# Gripping a surface of small side chains on a bacterial methyltransferase

How does an antibody hold a surface with so few handles? This site on a bacterial methyltransferase offered an alanine-rich helix, a loop exposing glycine backbone, and scattered charged and aromatic groups. The binder was an antibody Fv. All structures and effects on binding here were a prediction model's presumably reasonable guesses, not measurements.

Target: MSNDTATATTTQSTWVASGPAGAVGSIHRTGDGFAIRVGREADYHGAYPTLDVAKRAMHAALGPGADRPEFTEH

Starting design: VH: EVQLVESGGGLVQPGGSLRLSCAASGLTVSSYYMSWVRQAPGKGLEWVSVFSRNGRTYNADSVKGRFTISRDNSKNTLYLQMNSLRAEDTAVYYCARMIPGRGMDVWGQGTTVTVSS VL: DIQMTQSPSSLSASVGDRVTITCRASQSVGEDLNWYQQKPGKAPKLLIYAAKFLQSGVPSRFSGSGSGTDFTLTISSLQPEDFAIYYCQEENYQRARFTFGPGTKVDIK

Co-folded model of the target and the binder:
Amino acid sequence: MSNDTATATTTQSTWVASGPAGAVGSIHRTGDGFAIRVGREADYHGAYPTLDVAKRAMHAALGPGADRPEFTEH
Amino acid sequence: EVQLVESGGGLVQPGGSLRLSCAASGLTVSSYYMSWVRQAPGKGLEWVSVFSRNGRTYNADSVKGRFTISRDNSKNTLYLQMNSLRAEDTAVYYCARMIPGRGMDVWGQGTTVTVSS
Amino acid sequence: DIQMTQSPSSLSASVGDRVTITCRASQSVGEDLNWYQQKPGKAPKLLIYAAKFLQSGVPSRFSGSGSGTDFTLTISSLQPEDFAIYYCQEENYQRARFTFGPGTKVDIK
Repeated sequence: MSNDTATATTTQSTWVASGPAGAVGSIHRTGDGFAIRVGREADYHGAYPTLDVAKRAMHAALGPGADRPEFTEH
Repeated sequence: EVQLVESGGGLVQPGGSLRLSCAASGLTVSSYYMSWVRQAPGKGLEWVSVFSRNGRTYNADSVKGRFTISRDNSKNTLYLQMNSLRAEDTAVYYCARMIPGRGMDVWGQGTTVTVSS
Repeated sequence: DIQMTQSPSSLSASVGDRVTITCRASQSVGEDLNWYQQKPGKAPKLLIYAAKFLQSGVPSRFSGSGSGTDFTLTISSLQPEDFAIYYCQEENYQRARFTFGPGTKVDIK
């Protein structure tokens, strides 16, 4: 029996995006890639193919003048 | 089954005004960045205006001070108020949904504005 | 502001040909570049986002590459339905800038 699906830290990862005044959103790994939640939205949005693309999409979604968030894996 | 339908185009004289509408179904306009993009006859695509998810608006320099994008969430509809129209504003106007990092993934079929002296 | 250019402005090709279209930005856009296809009388259709990722439903004969200022759209084996105008577009939410290239027309030879 393979351990592939039991490596919880790589398959269940969430990244919290932090701005100057605290959390501004999160990224959640999905079966097909990554989804983002901006602010306090109820649902995650998008199916982004890589974490790097999802991080850029999070920054973009914050709008003009926003600093790039810091991302912390959980 | 996601759909955007533009309306309100027509013939108008220079200096006149028109308001375009973009009615959405299968998506909630307040959840997304929304955009107007135009195309003059025989020409390329030109970004015109953006309504952000948080309610801020941004216009291209070519239309600043003359065009105003707005949204009515109760009608799930995006608008473009066009004032002080010029011949160079003649175009097909498209409404589009924007997904940050993923482009403009839903487009309407456009509405035609003709500004003729 | 940013200048977007495309090369060639038009081309003629036969079914089965490999087609390469280039897009150049006057400033770096990183990988924040999209490609659209537009057929006569129709709205544009998203093909490629973030320089290289296929939009859902787009055939695998389309591919994108590049970063910074130079980008390429490739059609590996041209099909009859691929005769259209192709536009690149930078997206920059930080500067509220979403500039399209002038387009490349692909015609039947």

Numbering runs sequentially along each chain. Binder residues are labelled VH or VL, and unlabelled residues belong to the target. Each mutant was built on the best design so far and compared with it.

## VH Tyr33Trp/Ile99Glu

Predicted binding was essentially unchanged by VH Tyr33Trp/Ile99Glu. In CDR-H1, VH Tyr33 had only grazed the end of the target helix, whereas tryptophan packed on Gly63. In CDR-H3, glutamate replaced a faint touch on Tyr48 with hydrogen bonds to His45 and Tyr48. Burying a carboxylate costs hydration, which may have offset the gains. The starting design stayed.

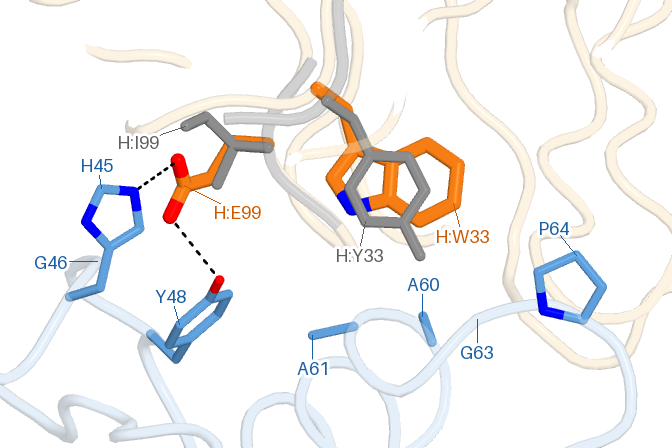
VH Tyr33Trp/Ile99Glu near His45, Tyr48 and Gly63, with old side chains gray, new ones orange and target residues blue. The close-ups each come from a single predicted structure, whose polar contacts are dashed; the text goes by what most predictions agree on, which may be fewer bonds.

## VH Tyr58Val and VL Gln94Asn

VH Tyr58Val with VL Gln94Asn sharply reduced predicted binding. The CDR-H2 tyrosine had packed on Pro64, which valine scarcely reached. VL Gln94, in CDR-L3, had hydrogen-bonded to the backbone of His59, Gly63, Gly65 and Ala66. Asparagine, one carbon shorter, kept only the main-chain bond to Gly65 and packing on His59. Reach plausibly mattered at both positions.

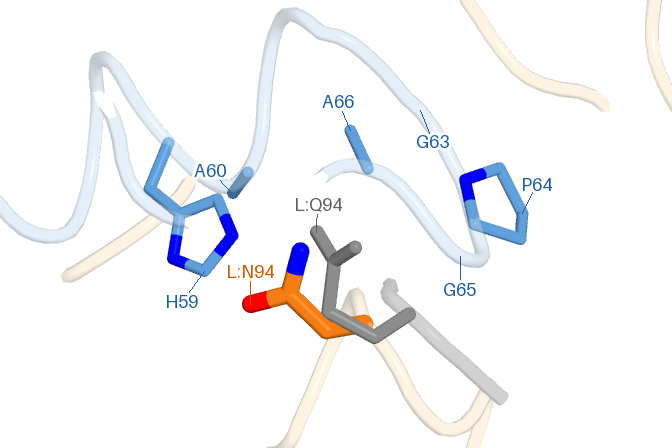
VL Gln94Asn beside His59, Gly63, Gly65 and Ala66.

## VH Arg102Val and VL Ala50Tyr/Gln94His

With VH Arg102Val and VL Ala50Tyr/Gln94His, predicted binding fell steeply. Valine still packed on Tyr48 but lost the arginine's hydrogen bond to the Ala47 backbone. Histidine held on only at Gly65. In CDR-L2, tyrosine kept the alanine's packing on Val53 and added a hydrogen bond to Arg56, apparently too little to compensate.

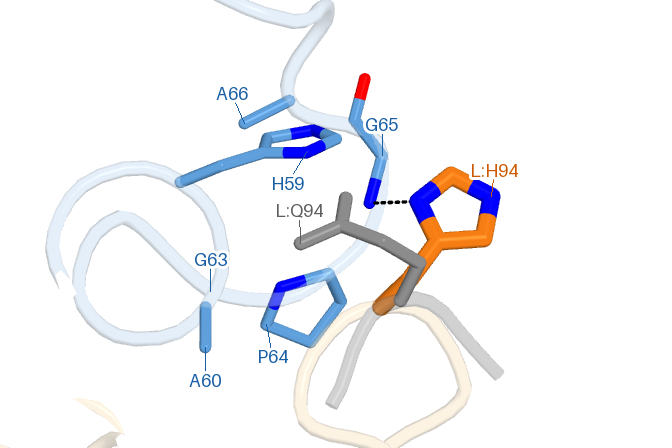
VL Gln94His beside His59, Gly63, Gly65 and Ala66.

## VH Gly101Tyr and VL Gln94Ile

The mutant carrying VH Gly101Tyr and VL Gln94Ile showed reduced predicted binding. Tyrosine packed on Arg56 and Ala57, where the CDR-H3 glycine had hardly met the helix. But isoleucine, whose side chain cannot hydrogen-bond, made no lasting contact. The binder shifted, and VL Glu31 lost its salt bridge to Arg56.

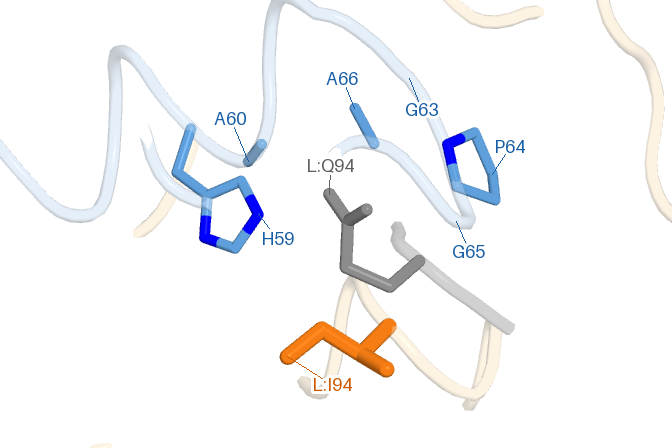
VL Gln94Ile beside His59, Gly63, Gly65 and Ala66.

## VH Tyr58Gly and VL Tyr93Ile

Combining VH Tyr58Gly with VL Tyr93Ile greatly reduced predicted binding. The tyrosines had rested on Pro64 and Ala60, respectively. Their rings may have steadied the complex, but the mutant could not be placed reliably on the target, so its contacts offered no explanation.

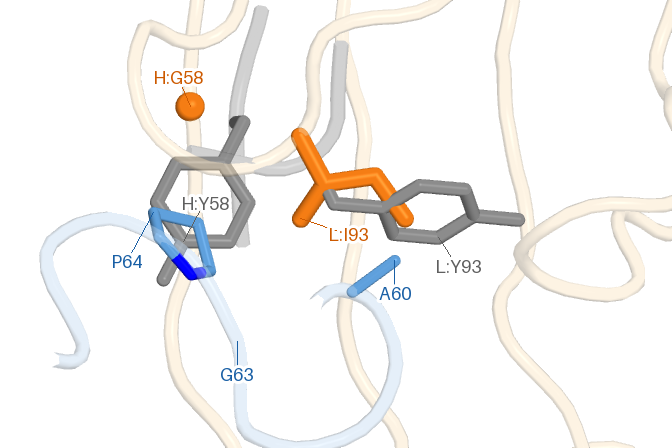
VH Tyr58Gly and VL Tyr93Ile near Ala60, Gly63 and Pro64.

## VH Tyr58Lys and VL Asp32Gln/Tyr49Leu

A large reduction in predicted binding followed VH Tyr58Lys and VL Asp32Gln/Tyr49Leu. Lysine let go of Pro64. Neutral glutamine merely packed on Arg56, where the CDR-L1 aspartate had formed a salt bridge, and the neighbouring VL Glu31 bridge vanished too. The framework leucine preserved packing on Pro49, making the other swaps likelier causes.

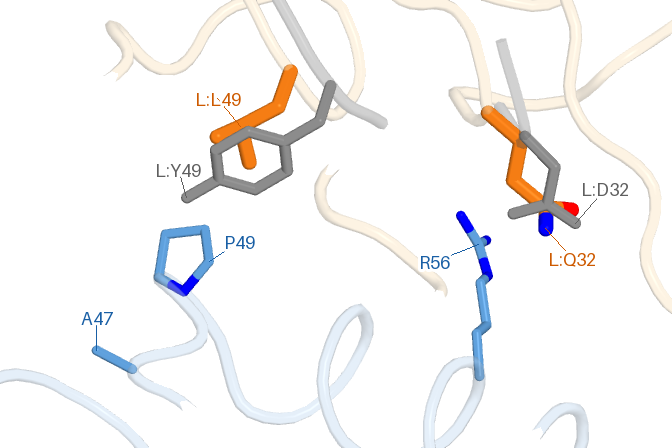
VL Asp32Gln/Tyr49Leu near Ala47, Pro49 and Arg56.

## VH Tyr33Trp/Gly101Val

VH Tyr33Trp/Gly101Val improved predicted binding. Tryptophan again packed on Gly63, while valine lay against Arg56 and Ala57, turning glancing contact with the helix into nonpolar packing. The gain came although VH Pro100 left Ala60 and VL Gln94 lost its main-chain bond to Gly65. Since tryptophan had brought no net gain alongside VH Glu99, valine may have made the difference, but neither was tested alone. Both swaps were carried forward.

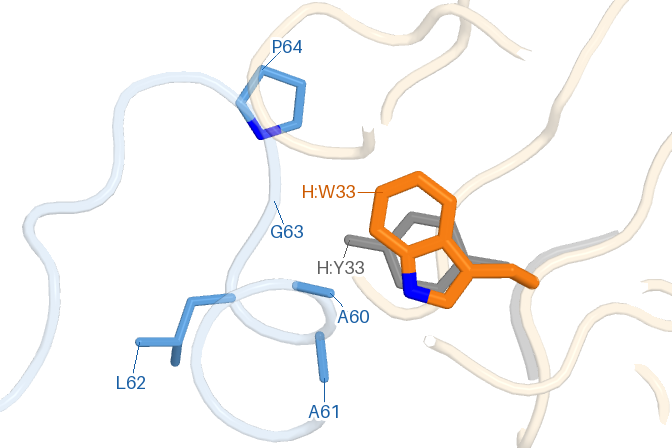
VH Tyr33Trp beside Ala60, Ala61 and Gly63.

## VH Ile99Glu and VL Tyr93Phe/Phe98Tyr

Predicted binding improved with VH Ile99Glu and VL Tyr93Phe/Phe98Tyr. This time glutamate only brushed His45, Gly46 and Tyr48. VL Phe93 packed on Ala60 as tyrosine had, and neither ring at VL 98 engaged the target.

The clearer changes lay elsewhere. VH Ser31 gained a backbone hydrogen bond to His45, VH Arg53 packed on that histidine, and VH Trp33 moved from Gly63 to Ala61, while VL Gln94 loosened from His59. This resettling may explain the gain, and the mutant became the best design so far.

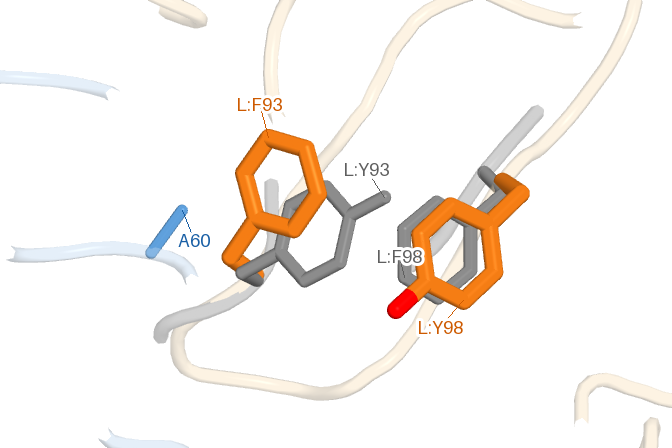
VL Tyr93Phe/Phe98Tyr, shown with Ala60.

## VH Trp33Val/Arg53Asn/Arg56Phe

VH Trp33Val/Arg53Asn/Arg56Phe reduced predicted binding. Valine lost the packing on Ala61. In CDR-H2, asparagine gave up the salt bridge to Glu41 and the packing on His45, and phenylalanine could not replace the hydrogen bonds from VH Arg56 to the Ala61 and Leu62 backbone. VH Glu99 bonded to His45 and Tyr48 again, without rescuing the mutant.

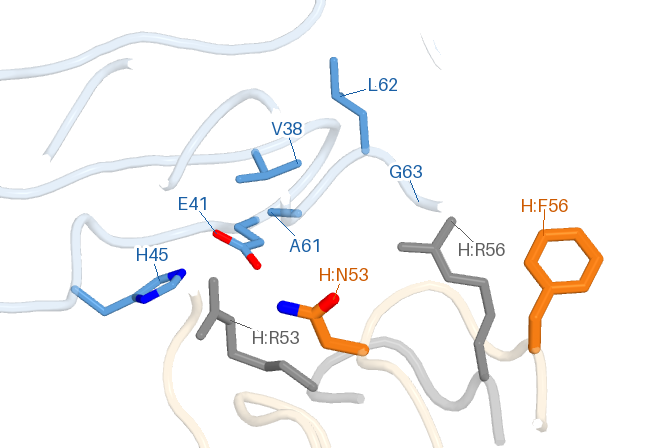
VH Arg53Asn/Arg56Phe near Glu41, His45, Ala61 and Leu62.

## VH Gly26Phe/Ser52Tyr

For VH Gly26Phe/Ser52Tyr, predicted binding was improved. Neither original residue had held the target. The CDR-H1 phenylalanine did not either, and the CDR-H2 tyrosine just skimmed Gly63. The contacts therefore did not explain the result, though an effect on loop shape was conceivable. Both swaps were kept.

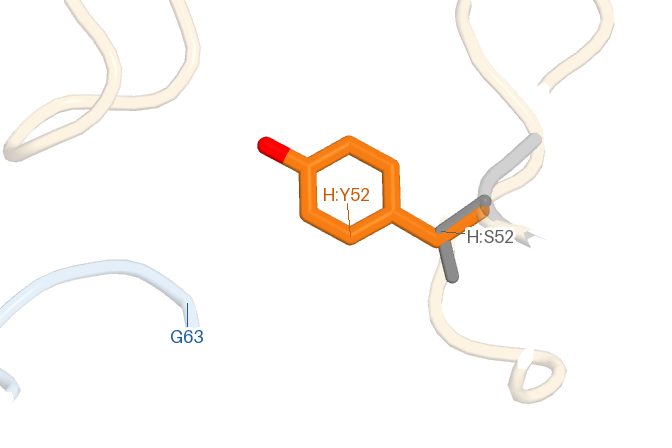
VH Ser52Tyr beside Gly63.

## VH Asn54Trp/Tyr58Gln

Predicted binding dropped with VH Asn54Trp/Tyr58Gln. Tryptophan packed on Ala61 and Gly63, where the CDR-H2 asparagine had made only marginal contact with Ala61, but glutamine abandoned Pro64. Aromatic faces pair well with proline rings, and losing that pairing may have outweighed the new packing.

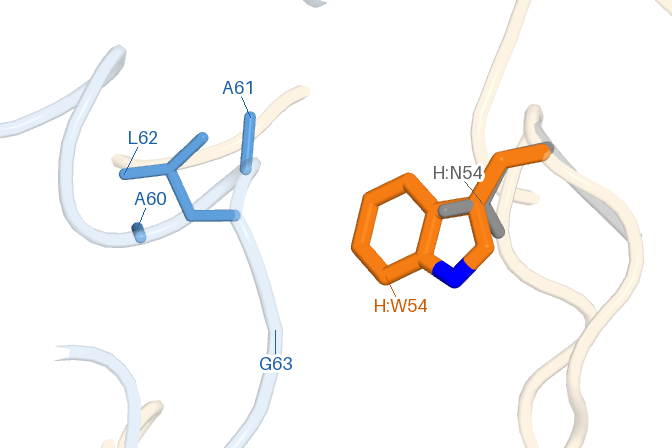
VH Asn54Trp near Ala61 and Gly63.

## VH Tyr58Trp/Glu99Tyr/Pro100Leu

The swaps VH Tyr58Trp/Glu99Tyr/Pro100Leu reduced predicted binding. Tryptophan kept the packing on Pro64. Tyrosine, going beyond the glutamate's light touch, packed on Gly46 and Tyr48 and bonded to the Ala47 backbone. Leucine retained the backbone bond to Tyr48 but traded Ala57 for Ala60 and Ala61. These richer contacts did not account for the decline; perhaps CDR-H3 missed proline's rigidity.

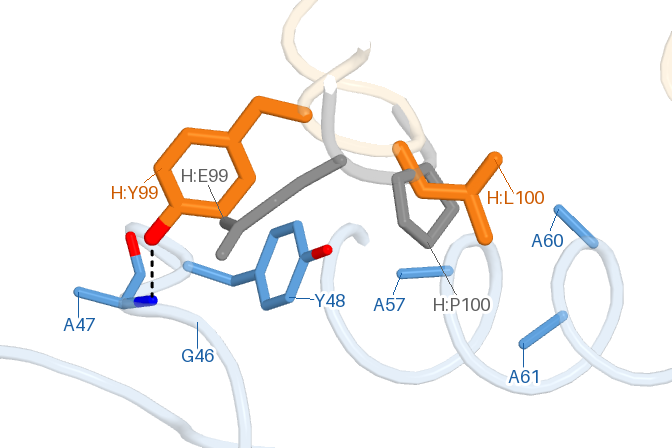
VH Glu99Tyr/Pro100Leu near Gly46, Tyr48, Ala57, Ala60 and Ala61.

## VL Asp32Ser/Phe93Tyr/Ala96Gly

VL Asp32Ser/Phe93Tyr/Ala96Gly lowered predicted binding. Short, neutral serine lost the salt bridge to Arg56. The restored tyrosine still packed on Ala60, and glycine, like alanine, only skirted Pro64. The missing charge pair was the simplest explanation, although glycine could also have loosened CDR-L3.

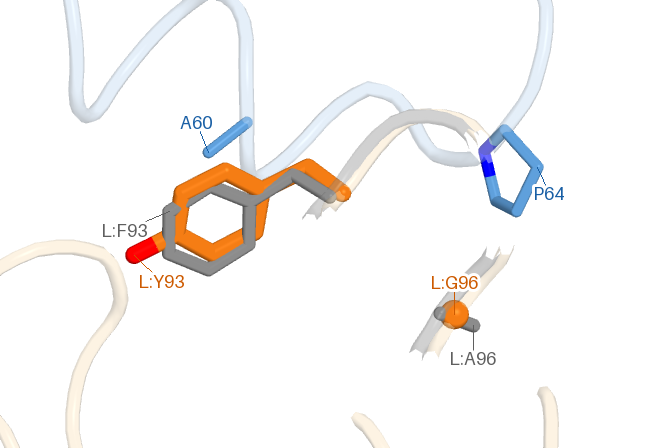
VL Phe93Tyr/Ala96Gly near Ala60 and Pro64.

## VH Trp33Phe/Tyr52Thr

With VH Trp33Phe/Tyr52Thr, predicted binding was greatly reduced. Tryptophan by now covered Ala60 and Ala61, but phenylalanine reached only Ala61. Threonine lost the tyrosine's faint contact with Gly63. These modest losses hardly explained so large a drop; the bigger rings may also have supported the binder's own loops.

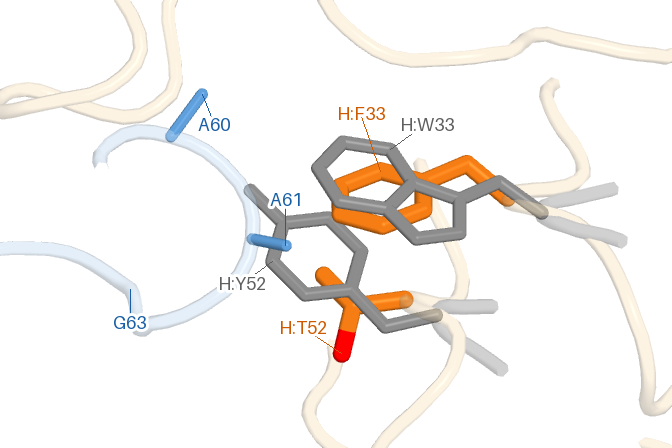
VH Trp33Phe/Tyr52Thr near Ala60, Ala61 and Gly63.

## VH Trp33Ser/Tyr58Asn

VH Trp33Ser/Tyr58Asn left predicted binding reduced. The small polar replacements lost the packing on Ala60 and Ala61 and on Pro64, respectively. VL Gln94 rearranged, bonding to the His59 and Gly63 backbone and packing on Pro64, but this seemingly could not replace the rings.

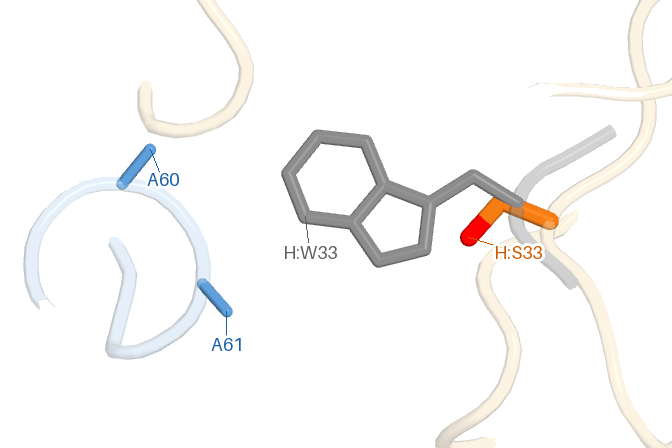
VH Trp33Ser beside Ala60 and Ala61.

## The resulting design

The best design overall carried VH Gly26Phe/Tyr33Trp/Ser52Tyr/Ile99Glu/Gly101Val and VL Tyr93Phe/Phe98Tyr. Its predicted binding was greatly improved over the start, and its interface was modelled with confidence.

Final design: VH: EVQLVESGGGLVQPGGSLRLSCAASFLTVSSYWMSWVRQAPGKGLEWVSVFYRNGRTYNADSVKGRFTISRDNSKNTLYLQMNSLRAEDTAVYYCARMEPVRGMDVWGQGTTVTVSS VL: DIQMTQSPSSLSASVGDRVTITCRASQSVGEDLNWYQQKPGKAPKLLIYAAKFLQSGVPSRFSGSGSGTDFTLTISSLQPEDFAIYYCQEENFQRARYTFGPGTKVDIK

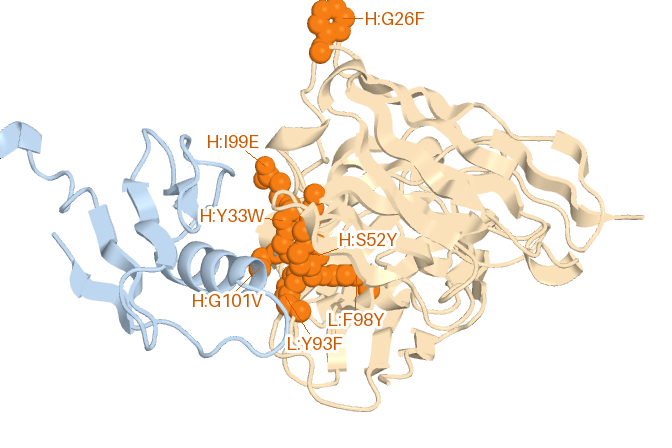
The whole final complex, with the target pale blue, the binder pale orange and side chains that differ from the start as orange spheres.

## What this target wants from a binder

Because swaps always came in groups, these preferences remained inferences. The predictions favored broad rings over small nonpolar target residues: VH Trp33 on Ala60 and Ala61, VH Tyr58 on Pro64, and an aromatic at VL 93 on Ala60. VH Pro100 and Val101 supplied compact packing against the helix, while VL Tyr49 and Phe53 covered the patch around Pro49.

They also favored complementary charges, with VL Glu31 and Asp32 at the target's Arg56 and VH Arg53 at Glu41. Exposed target backbone suited long hydrogen-bond donors: VL Gln94 at the Gly65 loop, VH Arg102 at Ala47 and VH Arg56 at Leu62.

The changes to avoid, on these predictions, were shrinking VH Trp33, replacing VH Tyr58 or VL Gln94, and removing the charge pairs. Extra contacts elsewhere did not make up for those losses.